# Mutating a minibinder against thiamine diphosphokinase

The target is thiamine diphosphokinase from Bacillaceae.

Target sequence: MRQESKTAKIGIVAGGPAELLADLSEYQIDFWIGCDRGALYLINNHLPLDLAIGDFDSVSSQERELIEQKAKTFIQHLVEKDETDLELAINEALKRPVCELFLFGVTGGRKDHELSSLFLLERLIDQQIKVKLIDKQNSLSMYRPGCYRLKRLNHDQKISFLSLTSLVTGLTLENFYYPLEDETIRRGDSLTISNHLIAETGYFSFDSGILIVIKTSERNA

Starting binder sequence: RRRRRRGDGGDDAEREAEDRAFRRKIRRLIARFRRQLARFLAEHGSKGSPAYRALHRAQRRVIKKEMRDHLRAHDDDDDDDSNYDPEAQEFFQE

Every structure and binding effect described here is a computed prediction, and none has been measured.

## Helix 2 and the acidic loop

Q: Binder Arg72, in helix 2, only grazes target Tyr203. Should Arg72Ala be avoided?

A: No, it boosts predicted binding. Alanine remains at the fringe of Tyr203, while binder Asp81 gains a salt bridge with target Arg149. Removing a positive charge may leave the binder's acidic residues freer to engage that arginine. This mutant becomes the parent, the best design so far, on which the next mutant is built and against which it is judged.

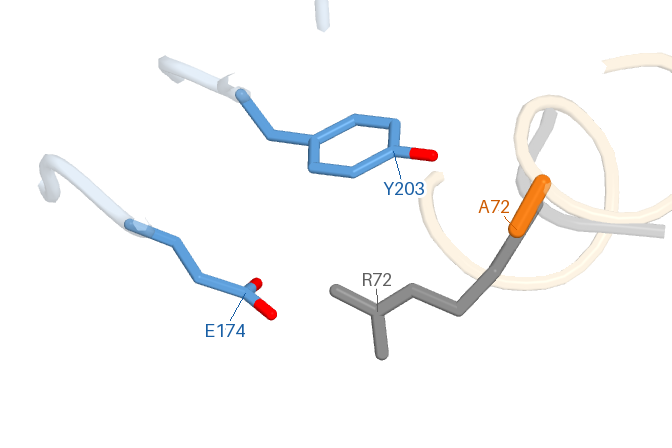
Arg72Ala near target Glu174 and Tyr203, with the old side chain gray, the new one orange and target residues blue. In every panel, a dashed line is a polar contact in that particular model; a bond that most other predictions lack is treated as absent in the text.

Q: Binder Asp80, in strand 1, rests against target Leu150, hydrogen-bonds to the Lys151 backbone and forms a salt bridge with Lys215. True or false: Asp80Leu changes predicted binding very little.

A: True, and the parent stays. Leucine merely brushes target Arg149, and binder residues 77, 79 and 81 lose backbone hydrogen bonds to the target. The contacts do not explain why so much can go at so little cost.

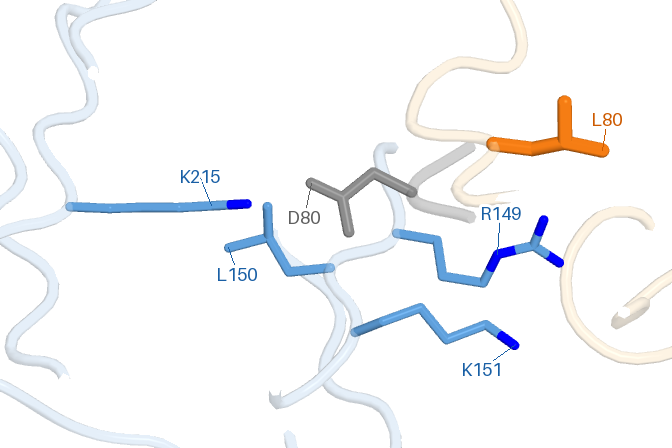
Asp80Leu with target Arg149, Leu150, Lys151 and Lys215.

Q: In the loop after helix 2, binder Asp75 lies against target Arg149, forms salt bridges with it and Lys151, and hydrogen-bonds to Thr201. Its backbone also bonds to Lys151. Tighter or looser binding after Asp75Glu?

A: Neither, really, in the prediction, so Asp75 stays. Glutamate keeps only the backbone bond. It is still negative, and general attraction to this basic patch may matter more than particular pairings.

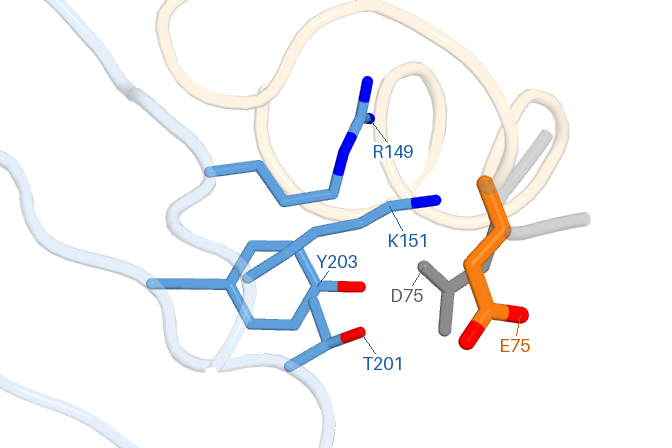
Asp75Glu with target Arg149, Lys151, Thr201 and Tyr203.

Q: Binder Asp78, in the same loop, makes only glancing contact with target Lys151. Say we engineer in Asp78Phe. Gain, loss or no real change?

A: No real change in modelled binding, and the mutation is dropped. The ring skims target Arg149 and Lys151, and binder Asp77 loses its backbone bond to Lys151. Phenylalanine seems to find nowhere to bury itself.

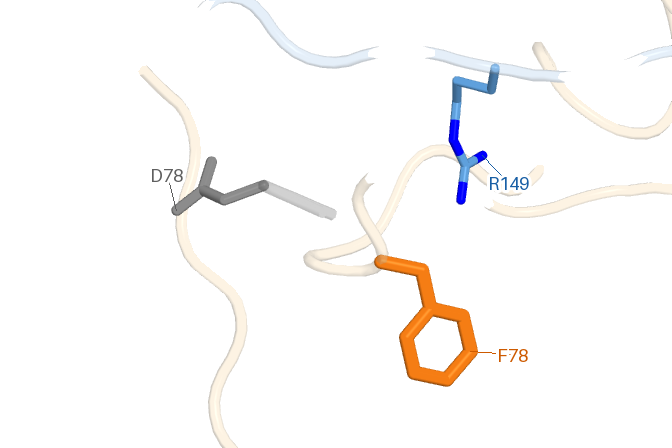
Asp78Phe near target Arg149, with the old binder laid onto the new pose.

Q: Binder Asp77 hydrogen-bonds through its backbone to target Lys151, which Asp78 just reaches. Is binding diminished in the Asp77Glu/Asp78Tyr mutant?

A: No, predicted binding is undiminished, but no better, so the parent stands. Glu77 only grazes Lys151, and Tyr78 only grazes target Arg149. Binder Asp76 gains a salt bridge with Arg149, which may offset the lost bond.

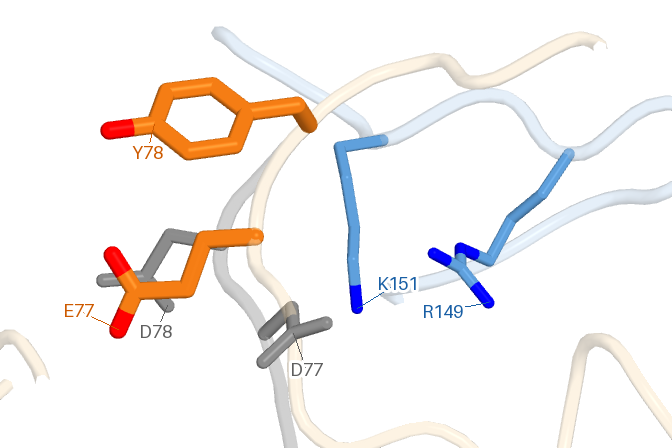
Asp77Glu/Asp78Tyr with target Arg149 and Lys151.

## Around target residues 145 to 149

Q: Binder Leu71, in helix 2, sits against target Cys147 and Tyr148, and its backbone hydrogen-bonds to Arg149. Should Leu71Trp be avoided?

A: Yes, predicted binding drops sharply, and leucine stays. The mutant yields no reliable bound structure, so there are no new contacts to read. The large indole probably cannot fit between the helix and the target strand.

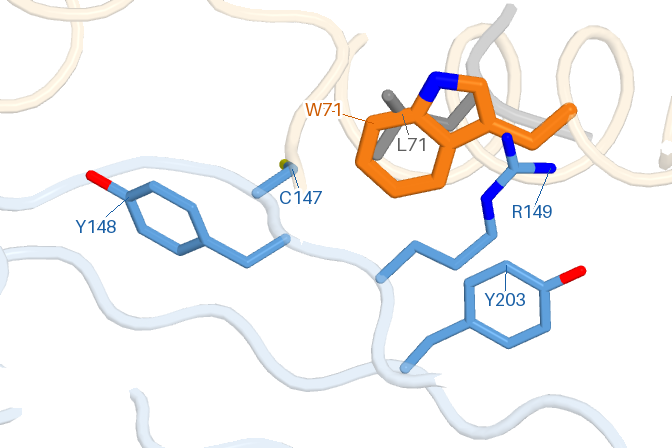
Leu71Trp with target Cys147, Tyr148, Arg149 and Tyr203.

Q: Binder Asp78 brushes target Lys151, while Tyr84, in the loop after strand 1, lightly touches target Gln128 and Pro145. True or false: Asp78Gln/Tyr84Phe makes little difference to binding.

A: False; predicted binding improves, and both mutations enter the parent. The Gln78 backbone bonds to target Arg149, and Phe84 settles against Pro145 and Gly146. Binder Asp76 gains a salt bridge with Arg149, and Asp79 trades its bond to Arg149 for contacts with Leu150 and the Lys151 backbone. The bond from binder Asp77 to Lys151 goes, as does the salt bridge from binder Arg61 to target Glu181. A ring without a hydroxyl may seat more easily here, but neither mutation is tested alone, so the credit cannot be divided.

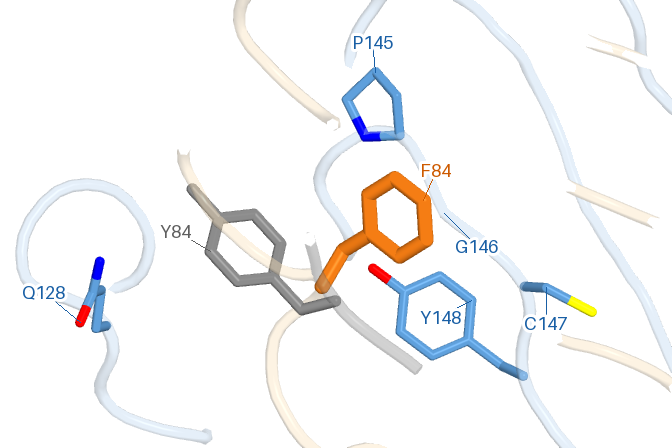
Tyr84Phe with target Gln128, Pro145, Gly146, Cys147 and Tyr148.

Q: In this parent, binder Leu71 nestles against target Cys147, Tyr148 and Tyr203 and keeps its backbone bond to Arg149. Tighter or looser after Leu71Phe?

A: Much looser, by prediction, and the mutant is discarded. Again no trustworthy complex emerges. Phenylalanine is as nonpolar as leucine, so the likely problem is shape: even a single rigid ring seems too much for this space.

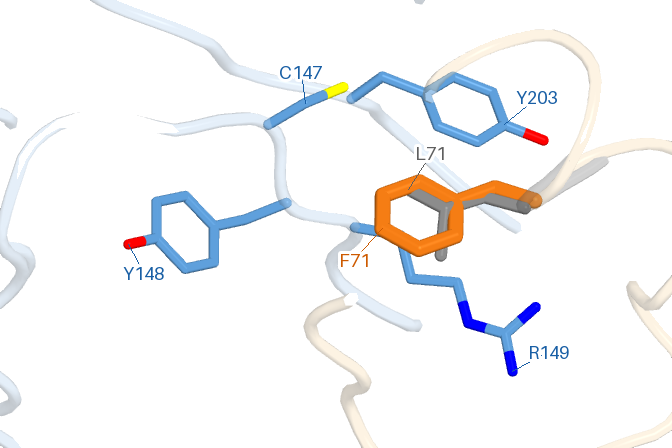
Leu71Phe with target Cys147, Tyr148, Arg149 and Tyr203.

## Helix 1 and the middle of helix 2

Q: Binder Ala13, in helix 1, has no lasting contact with the target. Suppose we introduce Ala13Met. Gain, loss or no real change?

A: No real change is predicted, and alanine stays. Methionine makes no lasting contact either, so its extra nonpolar surface presumably goes unused.

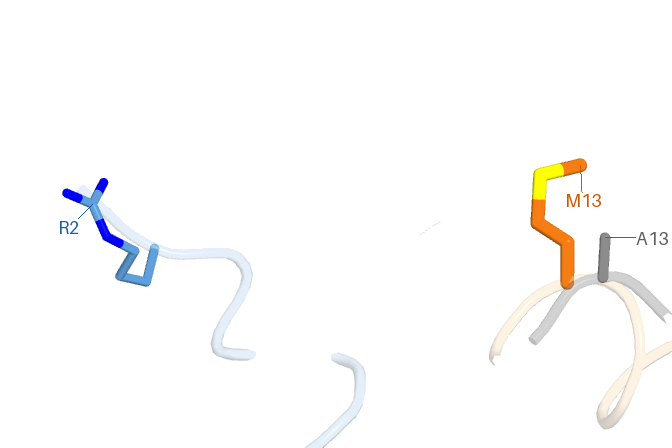
Ala13Met with target Arg2.

Q: Binder Arg57, in helix 2, leans on target Asp182 and forms a salt bridge with it. Does Arg57Lys diminish binding?

A: No, computed binding holds about level, and the parent is unchanged. Lysine preserves the salt bridge, and binder Gln89 gains a hydrogen bond to target Arg144. Either positive side chain appears to satisfy Asp182.

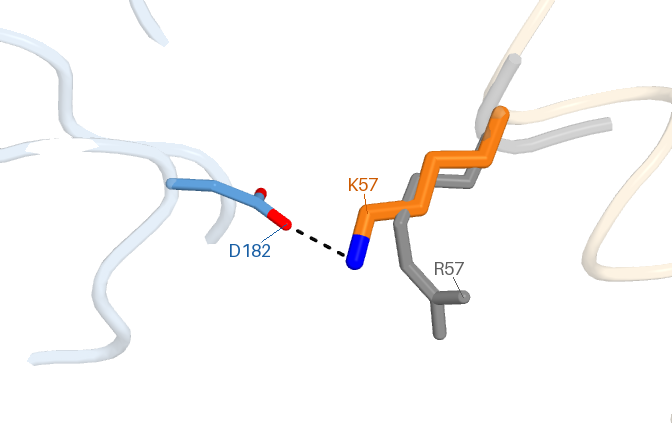
Arg57Lys with target Asp182.

## Strand 1 and the surface around target Asp207

Q: Binder Ser82, in strand 1, has only a faint contact with target Tyr148. Should Ser82Leu be avoided?

A: No, it raises predicted binding and is carried forward. The binder shifts, and the Leu82 backbone pairs with that of target Cys147. Binder Asp81 now lies against Tyr148, and Lys64 gains contact with Cys147 and a hydrogen bond to target Ser205. Binder Arg60 loses its close packing with target Asp207, and Gln89 its bond to the Pro145 backbone. Since the new bond at position 82 uses the main chain, leucine may help by favoring an extended strand.

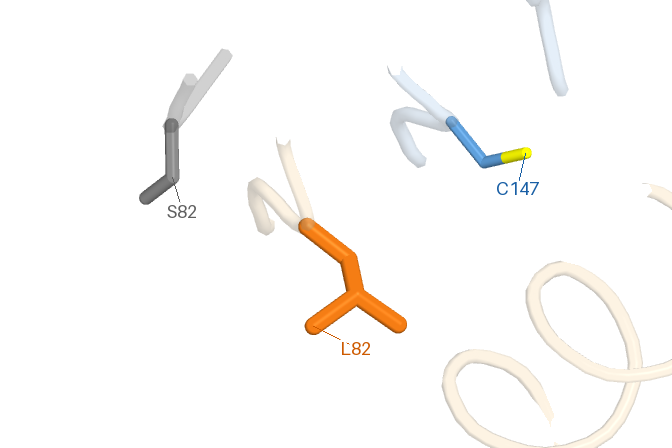
Ser82Leu near target Cys147, with the old binder laid onto the new pose.

Q: Binder Arg60, in helix 2, forms a salt bridge with target Asp207. True or false: Arg60Leu leaves binding much as it is in the parent.

A: False; predicted binding deteriorates severely, so arginine stays. Leucine touches Asp207 but cannot balance its charge. The binder moves, Arg57 loses its salt bridge with target Asp182, and Lys64 loses its hold on target Cys147 and Ser205. The Arg60 charge pair likely positions this whole stretch of helix.

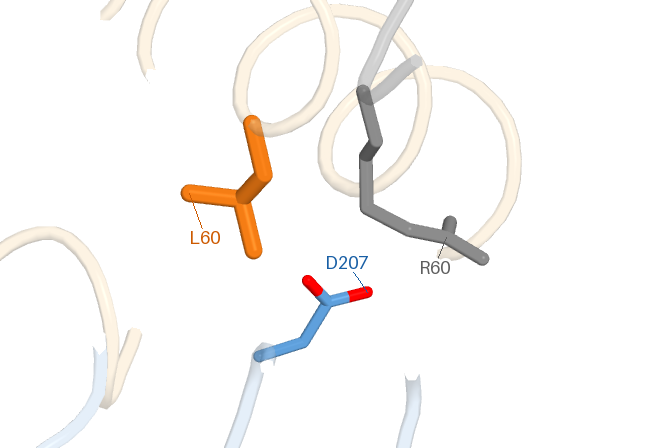
Arg60Leu with target Asp207.

Q: Binder Phe84 rests on target Pro145 and Gly146 and shares a backbone hydrogen bond with Pro145. Tighter or looser after Phe84Trp?

A: Looser in the model, and Phe84 is retained. Tryptophan keeps those contacts and adds a hydrogen bond to the backbone of target Phe206, while binder Arg57 draws close to target Asp182. However, binder Lys64 loses its contacts with Cys147 and Ser205, and Asp75 its bond to Thr201. The larger ring may gain its local bond at the cost of the fit elsewhere.

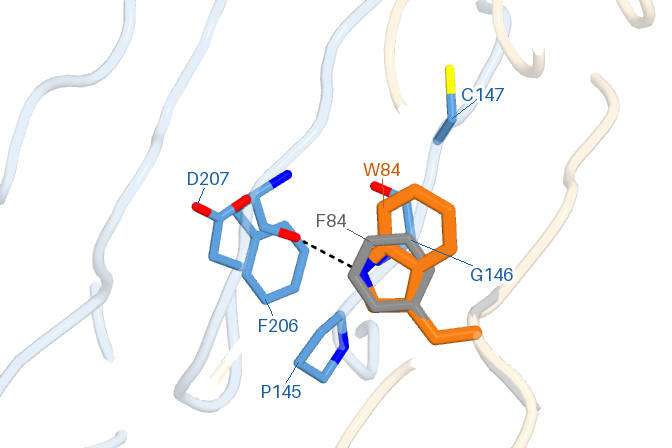
Phe84Trp with target Pro145, Gly146, Cys147, Phe206 and Asp207.

Q: With Gln78, Leu82 and Phe84 now in the parent, binder Leu71 still contacts target Cys147 and Tyr148 and bonds through its backbone to Arg149. Say we put Leu71Trp into this background. Gain, loss or no real change?

A: A large predicted loss, and leucine again stays. As before, no dependable binding arrangement is found. The changes around strand 1 apparently make no room for a ring here.

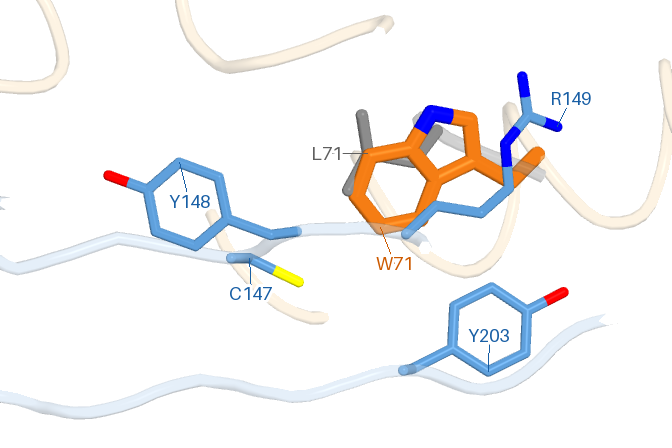
Leu71Trp with target Cys147, Tyr148, Arg149 and Tyr203.

## The N-terminal region and strand 1

Q: Binder Arg3, in the N-terminal loop, skims target Glu26 and Gln28, while Glu16, in helix 1, has no persistent target contact. Is binding diminished in Arg3Glu/Glu16Pro?

A: No, predicted binding is about the same, and neither mutation is kept. Neither new residue holds a contact with the target. Tolerance of both a charge reversal and a helix-disrupting proline suggests that this end contributes little.

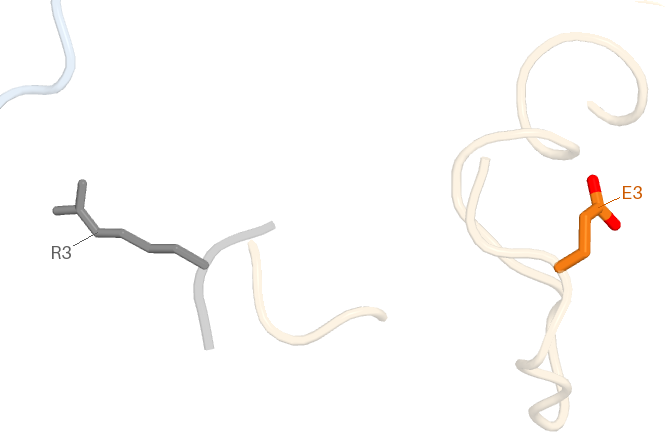
Arg3Glu, with the old binder laid onto the new pose and no target residue near enough to draw.

Q: Binder Asn83, in strand 1, lies against target Tyr148. Should Asn83Pro be avoided?

A: No, it improves predicted binding and joins the parent. Proline contacts both Tyr148 and target Arg144, and binder Phe84 now also reaches target Asp207. Proline rings often pack well against aromatics, and the restricted backbone may help place Phe84.

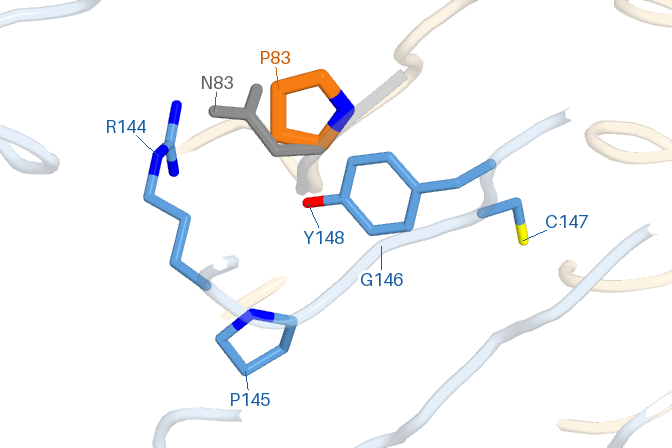
Asn83Pro with target Arg144, Pro145, Gly146, Cys147 and Tyr148.

## The interface as a whole

The best design carries Arg72Ala/Asp78Gln/Ser82Leu/Asn83Pro/Tyr84Phe. It is predicted to bind far better than the starting binder, with a confidently modelled interface.

Final binder sequence: RRRRRRGDGGDDAEREAEDRAFRRKIRRLIARFRRQLARFLAEHGSKGSPAYRALHRAQRRVIKKEMRDHLAAHDDDQDDDLPFDPEAQEFFQE

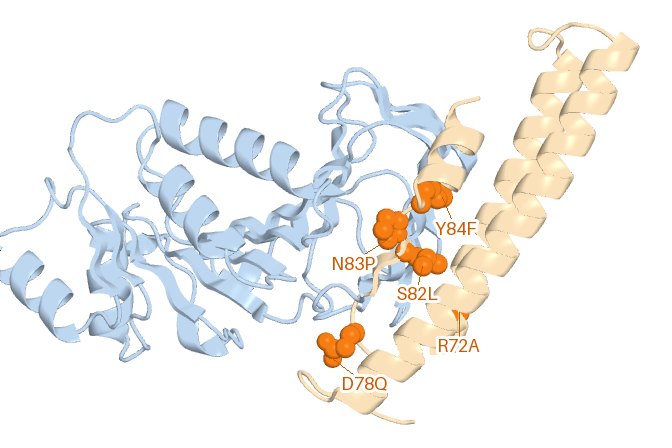
The final complex, with the target pale blue, the binder pale orange and side chains that differ from the start as orange spheres.

The predictions favor positive side chains on helix 2 facing the target's acidic residues. Binder Arg60 pairs with Asp207, and leucine is a poor substitute. Either arginine or lysine at position 57 serves Asp182. Binder Arg61, Lys64 and Arg68 pair with Glu181, Asp207 and Glu174 respectively, though they are not mutated here. Further along, the models favor leucine at 71 against target Cys147 and Tyr148, and alanine over arginine at 72.

The binder's acidic stretch from 75 to 80 complements target Arg149, Lys151 and Lys215, but tolerates several substitutions, and nonpolar replacements there bring no predicted gain. Beyond it, the predictions favor backbone pairing with target Arg149, Cys147 and Pro145, with leucine at 82, proline at 83 and phenylalanine at 84, the last introduced together with Gln78.

The changes to avoid, by these predictions, are aromatic rings at binder position 71, loss of the positive charge at 60 and tryptophan at 84.